Researcher: The target is an EfeO-type cupredoxin-like domain-containing protein: MGANHPKEEEGIIMEPTTPKKTVAVVTDGESFTVAPGQVTMYAGDTVEFHNLTGQEMTIIFPEINIFGKNMVATAPDETVSLTIPEGFTKYGSYPYAVYFQSRRVFAHASMPIIIIYPRRD

The starting nanobody, numbered sequentially, is: QVQLVETGGGLVQAGGSLRLSCATSGFTFSFSVVGWYRQAPGKERELVASILSEGLIDYADSVKGRFTISRDNAKNTISLEMNSLKPDDTAVYYCNILSFLTGNADNWGQGTQVTVSS

Structure prediction before any mutation:
């Protein structure tokens, strides 16, 4: 009577699952909210921004080297994926902003943040 | 507190040109929306032109092709170059700064009068 451990490589070959980081930008008709307000990432990670507001929005990144862009325009109902370079080593907290040009407002006063940590072994 | 000083207004004939300047102090332009607004007597203040810190520019339809907004972060100035002026452009012109750090603050200067005669 032996106990066997199924080897994972013997199953159906699937794309490796990596948790995606997702940020939704939503509205109740009066204000705009970025949810979650804080995202933790490692170098090489991807975050998806979902524009669920029905309006064009611009995402503003003060630190250009995180995603290679200071601004990202996002159409209504668009999803934009942004990836931290594999070699990024300036770990820390990086605030960003979401701007609605048609309304001339930023998303609510809470300041959304991306936190970049060193990758664990 | 941010201080805003508008200059460059005056009386000009229709078809003429003016250049407005907005000097700011105590504030860095990075990651802010700066705009020129105008208000004619009996009307609500309206946007004329805006510029986001990375060069996203928007104009009111009534001024497209005639007005040009620009910013100089080193000098902390915002300019509005107005060409082919019409009597309908007569108004007090204001600059305004909206920073994502301070939210949607309502900071207005005294403005500068532009009068366009026919």
């Amino acid at each position: 009577m032996g106990a066997n451990h199924p080897k994972e490589e013997e199953g159906i070959i699937m794309e490796p699952t990596t948790p995606k980081k997702t940020v939704a930008v939503v509205t109740d008709g009066e204000s705009f909210t970025v949810a979650p307000g804080q995202v933790t990432m490692y170098a090489g990670d991807t975050v998806e921004f979902h524009n669920l507001t029905g309006q064009e929005m611009t995402i503003i990144f003060p630190e250009i080297n995180i995603f290679g862009k200071n601004m990202v325009a996002t159409a209504p109902d668009e999803t934009v994926s942004l990836t931290i370079p594999e070699g990024f080593t300036k770990y820390g907290s990086y605030p960003y902003a979401v701007y609605f040009q048609s309304r001339r407002v930023f998303a609510h006063a809470s300041m959304p943040i991306i936190i970049i940590y060193p990758r664990r072994d | 507190q941010v201080q805003l000083v508008e200059t460059g207004g005056g009386l000009v004939q229709a078809g003429g040109s003016l250049r407005l300047s907005c000097a700011t102090s105590g504030f860095t332009f990075s990651f802010s929306v700066v705009g020129w607004y105008r208000q004619a007597p009996g009307k609500e203040r309206e946007l004329v032109a805006s510029i986001l810190s990375e060069g996203l520019i928007d104009y009111a339809d009534s001024v497209k092709g005639r007005f040009t907004i620009s910013r100089d972060n080193a000098k902390n100035t915002i300019s509005l170059e107005m060409n082919s002026l019409k009597p309908d452009d007569t108004a007090v012109y204001y600059c305004n700064i909206l920073s994502f750090l301070t939210g949607n603050a309502d900071n207005w200067g005294q403005g500068t009068q532009v009068t366009v005669s026919s």

Modeller: Every structure and change in binding here is computed, not measured.

Researcher: In the binder, V33 in CDR1 rests on target Y99 and F106, and F100 in CDR3 on target A97 and F106. What is the expected outcome of V33E/F100S?

Modeller: Probably diminished binding, with no reliable pose. Both edits put polar groups against nonpolar surface, so either could be responsible.

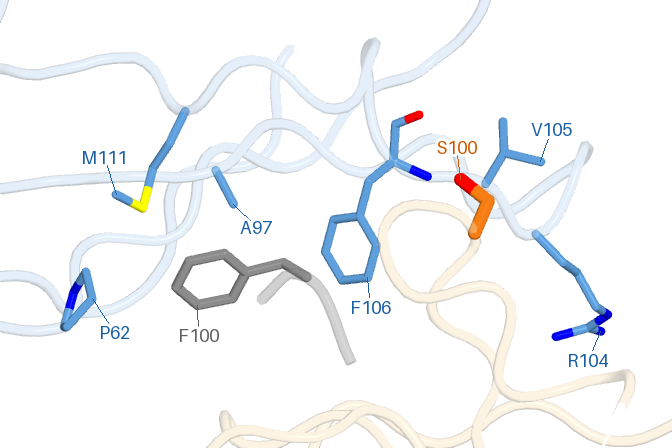
F100S overlaid on the earlier pose near target A97 and F106, with the old side chain gray, the new one orange and target residues blue. Only one of the repeated predictions is pictured each time, with dashes for its possible hydrogen bonds; a bond that most other predictions lack is treated as absent in the text.

Researcher: Binder S30 in CDR1 has no steady contact, and L101 in CDR3 touches target M111. Is binding better after S30I/L101F, or not?

Modeller: Far better, by prediction, and this becomes the running best. I30 reaches target P62, F101 keeps M111, and binder F31 gains P95 and M111. Target R104 trades its contacts with binder L47 and D58 for a hydrogen bond with Y37. Added nonpolar coverage plausibly helps, though neither edit can be credited alone.

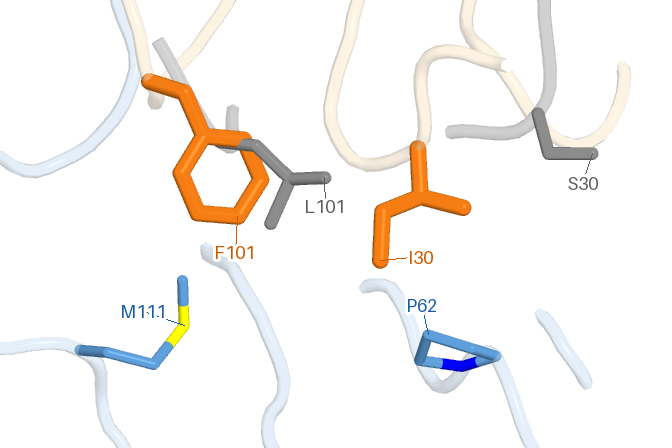
S30I and L101F beside target P62 and M111.

Researcher: Binder F31 now lies against target I60, P62, P95, Y96, A97 and M111, while G55 in CDR2 grazes target M71. Is F31L/G55D harmful or helpful?

Modeller: Very harmful, the prediction suggests, and no dependable pose emerges. Leucine may underfill the ring's site, and aspartate may sit poorly beside methionine.

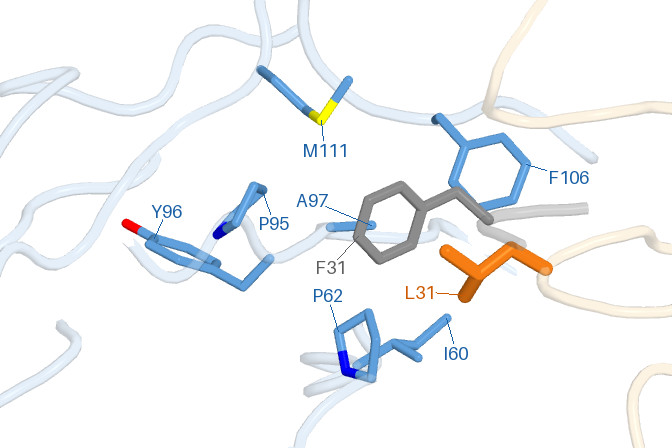
F31L among target I60, P62, P95 and M111.

Researcher: F31Y/G103E changes that same ring and a CDR3 glycine that brushes target H108. Is it expected to enhance or reduce affinity?

Modeller: Expected to reduce it sharply. With the placement uncertain, I can only infer that tyrosine's hydroxyl lacks room or a partner, or that glutamate strains the loop.

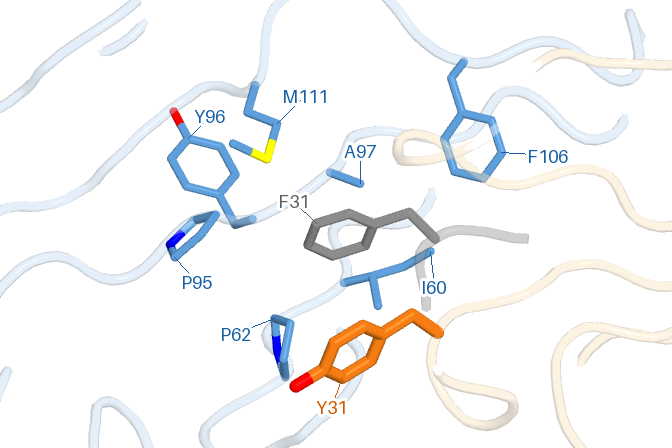
F31Y near target P95, Y96 and A97.

Researcher: F31L/L56I alters the ring along with a CDR2 leucine touching target M71. Is this variant better, worse or the same as the running best?

Modeller: Predicted to be far worse, with no trustworthy pose. Losing the ring is a plausible cause, but L56I's share is unknown.

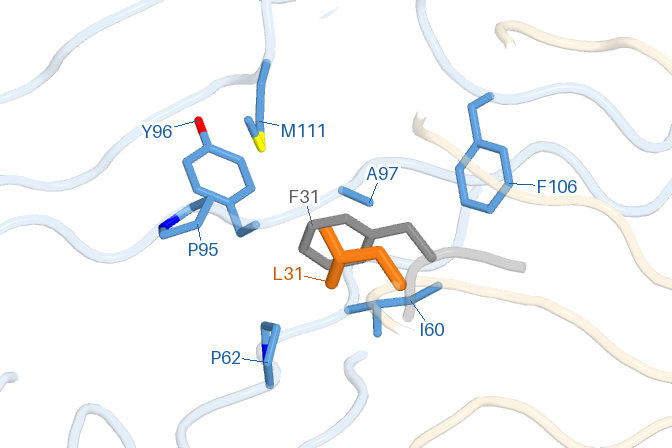
F31L facing target I60, A97 and F106.

Researcher: Binder D106 in CDR3 forms a salt bridge with target R104. Would reversing its charge while replacing the ring, in F31L/D106R, disrupt binding?

Modeller: Yes, severely in the model. L31 keeps target I60, P62 and A97 but loses P95, Y96 and M111. R106 hydrogen-bonds to the backbone of target R104, which probably cannot repay the lost packing and salt bridge.

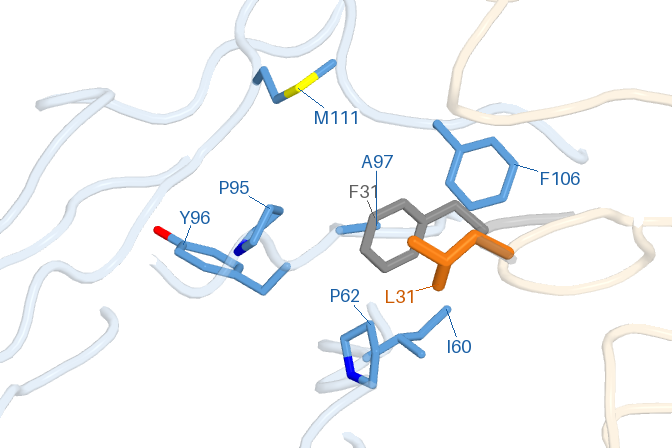
F31L with target P62, P95, Y96 and M111.

Researcher: Binder V33 sits on target Y99 and F106, and L56 on target M71. What outcome is expected from V33E/L56I?

Modeller: Probably much weaker binding, and the pose is unresolved. Burying glutamate against aromatic rings could be costly, because its charge must shed water.

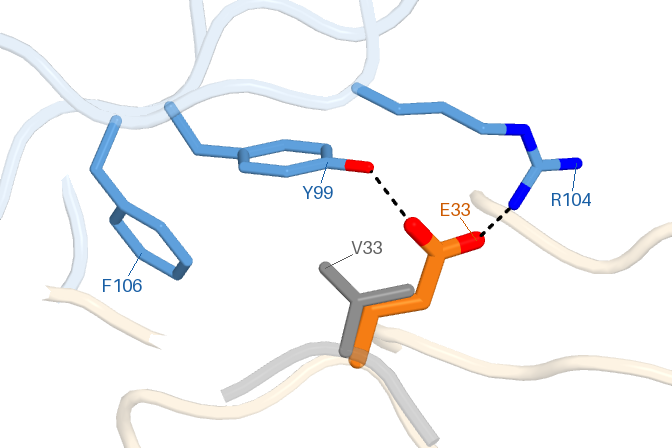
V33E near target Y99, R104 and F106.

Researcher: Binder L52 in CDR2 contacts target T58, I60, M71, Y99 and F106, and L98 in CDR3 meets target R104 and F106. Does L52F/L98I improve binding?

Modeller: No, predicted binding is far worse, without a settled pose. Phenylalanine may be too bulky for such an enclosed position, though isoleucine's different branching could also matter.

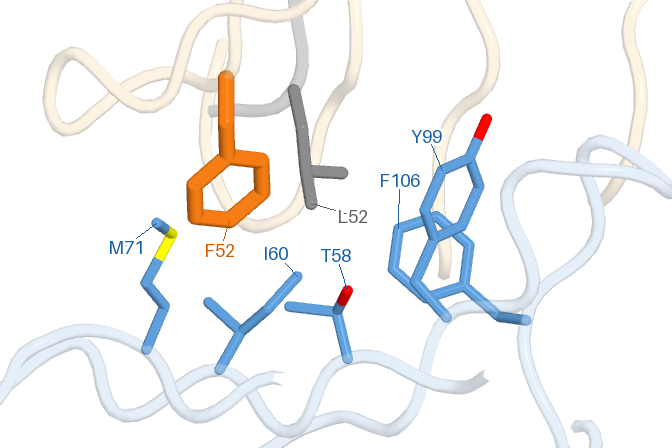
L52F among target T58, I60, M71 and Y99.

Researcher: L52M/E54T changes that enclosed leucine and a CDR2 glutamate lying against target N70 and M71. Does it help or harm?

Modeller: It apparently does great harm to modelled binding. M52 keeps target T58, I60 and Y99 but drops M71 and F106, while T54 touches I60 and N70. Binder V33 also loses target F106. Poorer coverage of M71 and F106 may explain it.

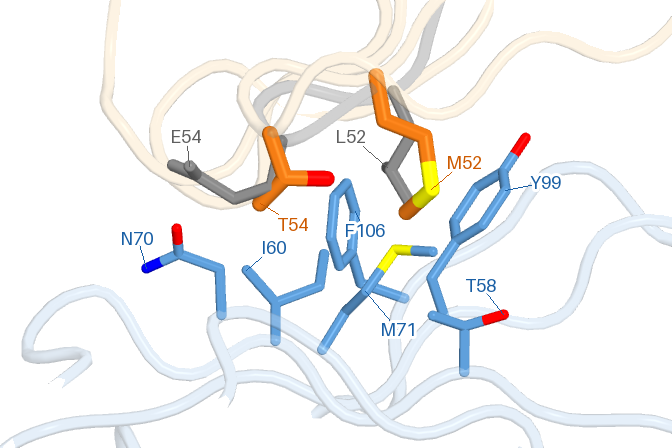
L52M and E54T beside target I60, N70, M71 and Y99.

Researcher: Binder F31 covers the patch around target P62, and V33 meets target Y99 and F106. Should F31L/V33D raise or lower affinity?

Modeller: It is expected to lower it greatly, and no convincing pose remains. I suspect reduced packing combined with a poorly hydrated charge.

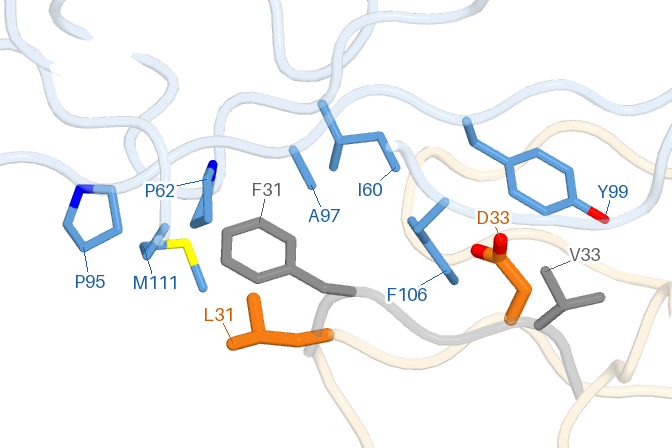
F31L and V33D overlaid on the earlier pose near target I60, P62, Y99 and F106.

Researcher: Binder L56 touches target M71, and F100 touches target F106 and M111. Is L56S/F100H better than the running best, worse or the same?

Modeller: Far worse, as computed. The new contacts are uncertain, but both replacements are more polar and probably cover these greasy side chains less well.

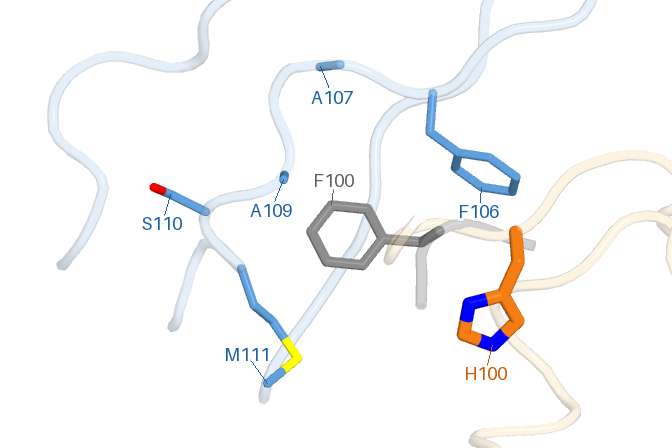
F100H beside target F106, A107 and M111.

Researcher: Binder V33 and L98 share target F106, and also touch Y99 and R104 respectively. Would V33F/L98Q disrupt binding?

Modeller: Yes, heavy disruption is predicted, with no clear placement. A ring may overcrowd valine's space, while glutamine brings a polar amide to an aromatic surface.

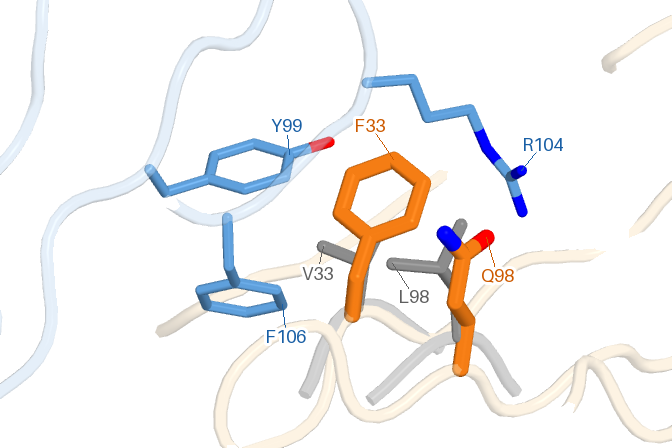
V33F and L98Q overlaid on the earlier pose near target Y99, R104 and F106.

Researcher: Binder N104 in CDR3 lies against target V105 and F106 and hydrogen-bonds to the F106 backbone. What is expected when it changes along with the enclosed leucine, in L52G/N104T?

Modeller: Probably greatly diminished binding, with no credible pose. Glycine would leave a cavity, and threonine may not reach the backbone partner.

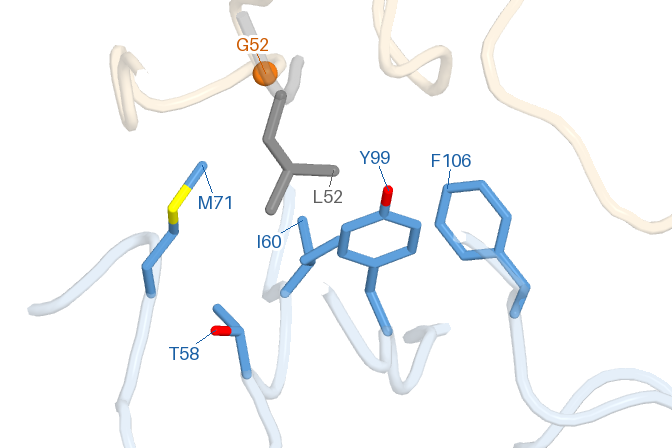
L52G overlaid on the earlier pose among target I60, M71, Y99 and F106.

Researcher: Binder L56 rests on target M71, and L98 on target R104 and F106. Is binding better after L56I/L98V, or not?

Modeller: Better, yes, by prediction, making this the running best. I56 now meets target T58, Y99 and Q101, while V98 only skims R104 and F106. Binder L47, S53 and D58 gain target R104, M71 and Q101 respectively, though binder V33 loses F106 and E54 loses N70 and M71. The pair may let CDR2 settle more favorably. It also suggests that the earlier L56I variants suffered mainly from their other edits.

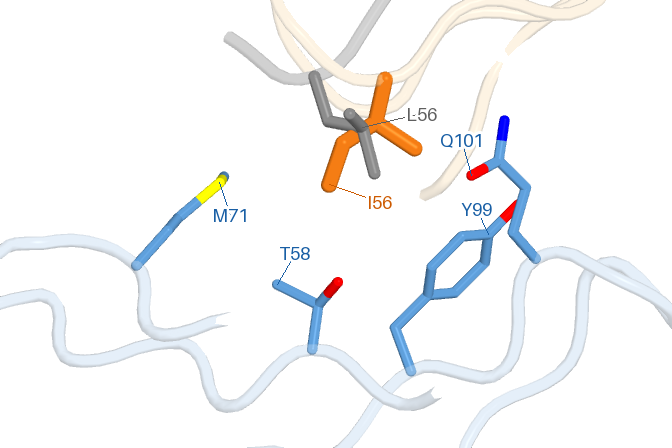
L56I near target T58, M71, Y99 and Q101.

Researcher: Binder V33 now touches only target Y99, and D106 has no steady partner. Is V33E/D106R harmful or helpful?

Modeller: Very harmful in the prediction. Yet E33 keeps target Y99 and forms a salt bridge with R104, whose backbone hydrogen-bonds to binder R106. Binder F100 loses target P112. These contacts hardly explain so large a drop; the cost of burying a charge might.

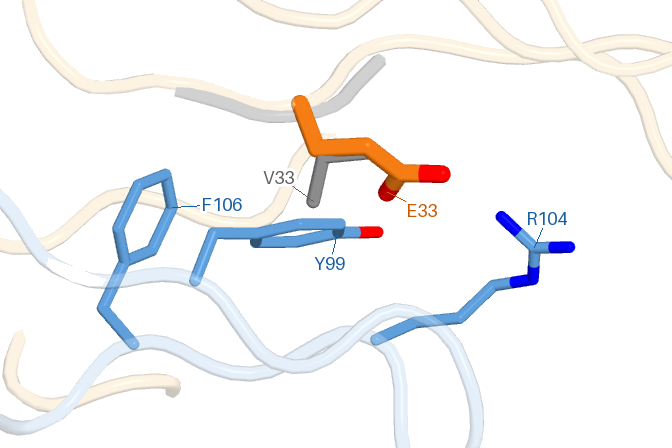
V33E with target Y99, R104 and F106.

Researcher: Binder F100 now spans target F106, A107, H108, M111 and P112. Is F100S/D106R, which also changes the unpartnered aspartate, expected to enhance or reduce affinity?

Modeller: Expected to reduce it. S100 retains only target F106, and R106 finds no lasting contact. Serine is probably too small to cover that loop.

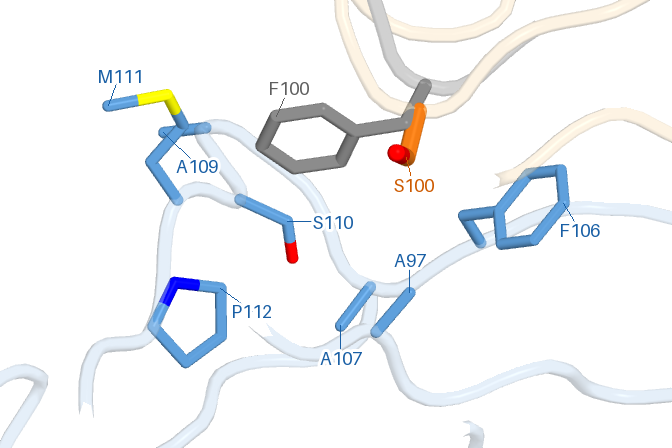
F100S beside target F106, A107, M111 and P112.

Researcher: F31L/F100S replaces two binder rings that share target M111. How does this variant compare with the running best?

Modeller: Its predicted binding is far worse. L31 holds only target I60 and P62, and S100 only F106. Binder I30 gains target N70 and V33 regains F106, apparently too little to replace two broad nonpolar faces.

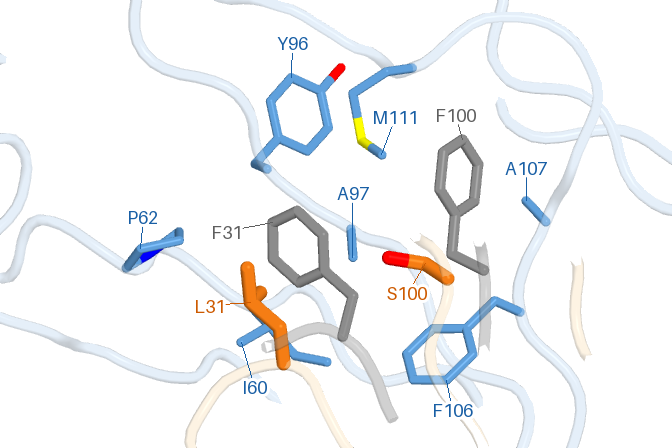
F31L and F100S near target I60, P62, F106 and M111.

Researcher: With binder F31 still on its patch and D106 no longer in a salt bridge, would F31L/D106R disrupt binding?

Modeller: Yes, modelled binding is weaker. L31 again loses target P95, Y96 and M111, R106 just brushes target R103, and binder F100 trades target A107 for A97. The penalty is smaller than before, perhaps because there is no salt bridge to lose.

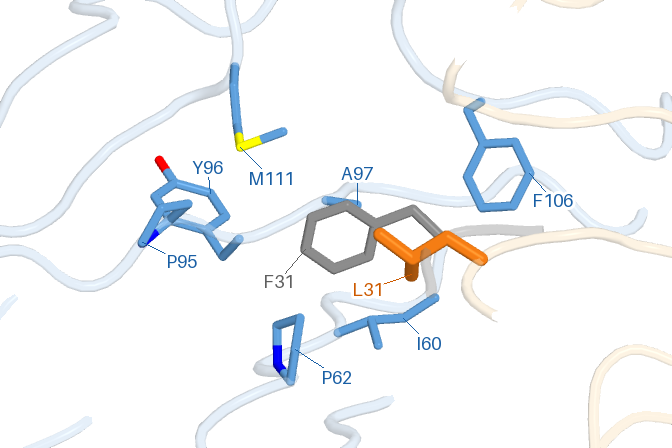
F31L among target I60, P62, A97 and M111.

Researcher: F31L/V33E changes the ring on that patch and the valine on target Y99. What is the expected outcome?

Modeller: Probably much weaker binding, with no pose firm enough to interpret. Lost ring packing and a buried charge could both contribute.

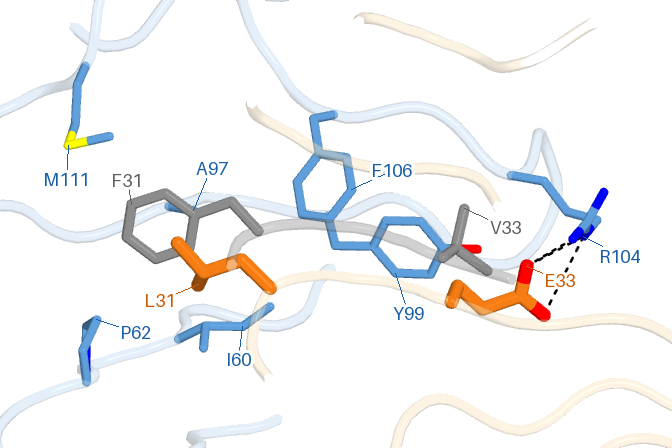
F31L and V33E near target I60, P62, Y99 and R104.

Researcher: Which design is best overall?

Modeller: The one carrying S30I/L56I/L98V/L101F. It is predicted to bind far better than the start, with moderate confidence in its interface. Its sequence is: QVQLVETGGGLVQAGGSLRLSCATSGFTFIFSVVGWYRQAPGKERELVASILSEGIIDYADSVKGRFTISRDNAKNTISLEMNSLKPDDTAVYYCNIVSFFTGNADNWGQGTQVTVSS

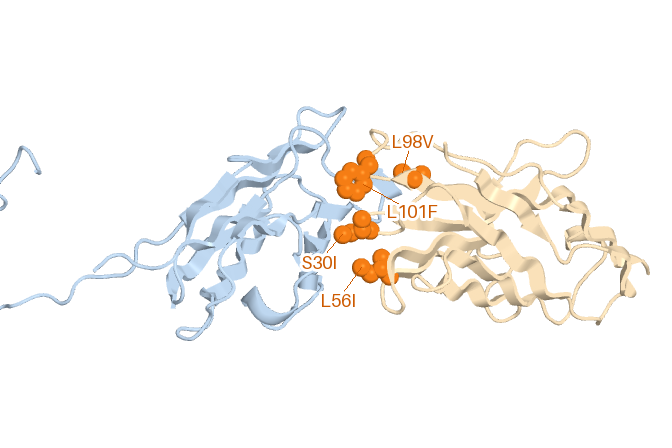
The final complex, with the target pale blue, the binder pale orange and side chains that differ from the start as orange spheres.

Researcher: What does this target want from a binder?

Modeller: The predictions favor closely fitted nonpolar side chains. They favor phenylalanine at binder position 31, over target I60, P62, P95 to A97 and M111, and at 100, over target F106 and the following loop. Binder I30 and F101 add cover on target P62 and M111. Around target Y99, they prefer aliphatic residues: binder V33, L52 and I56, the last paired with V98. Binder D58 and N104 supply hydrogen bonds to target Q101 and the F106 backbone.

They disfavor variants with leucine or tyrosine at 31, acids or a bulky ring at 33, glycine, methionine or phenylalanine at 52, serine or histidine at 100, or arginine at 106. Every edit comes in a pair, so these preferences at single positions remain inferences.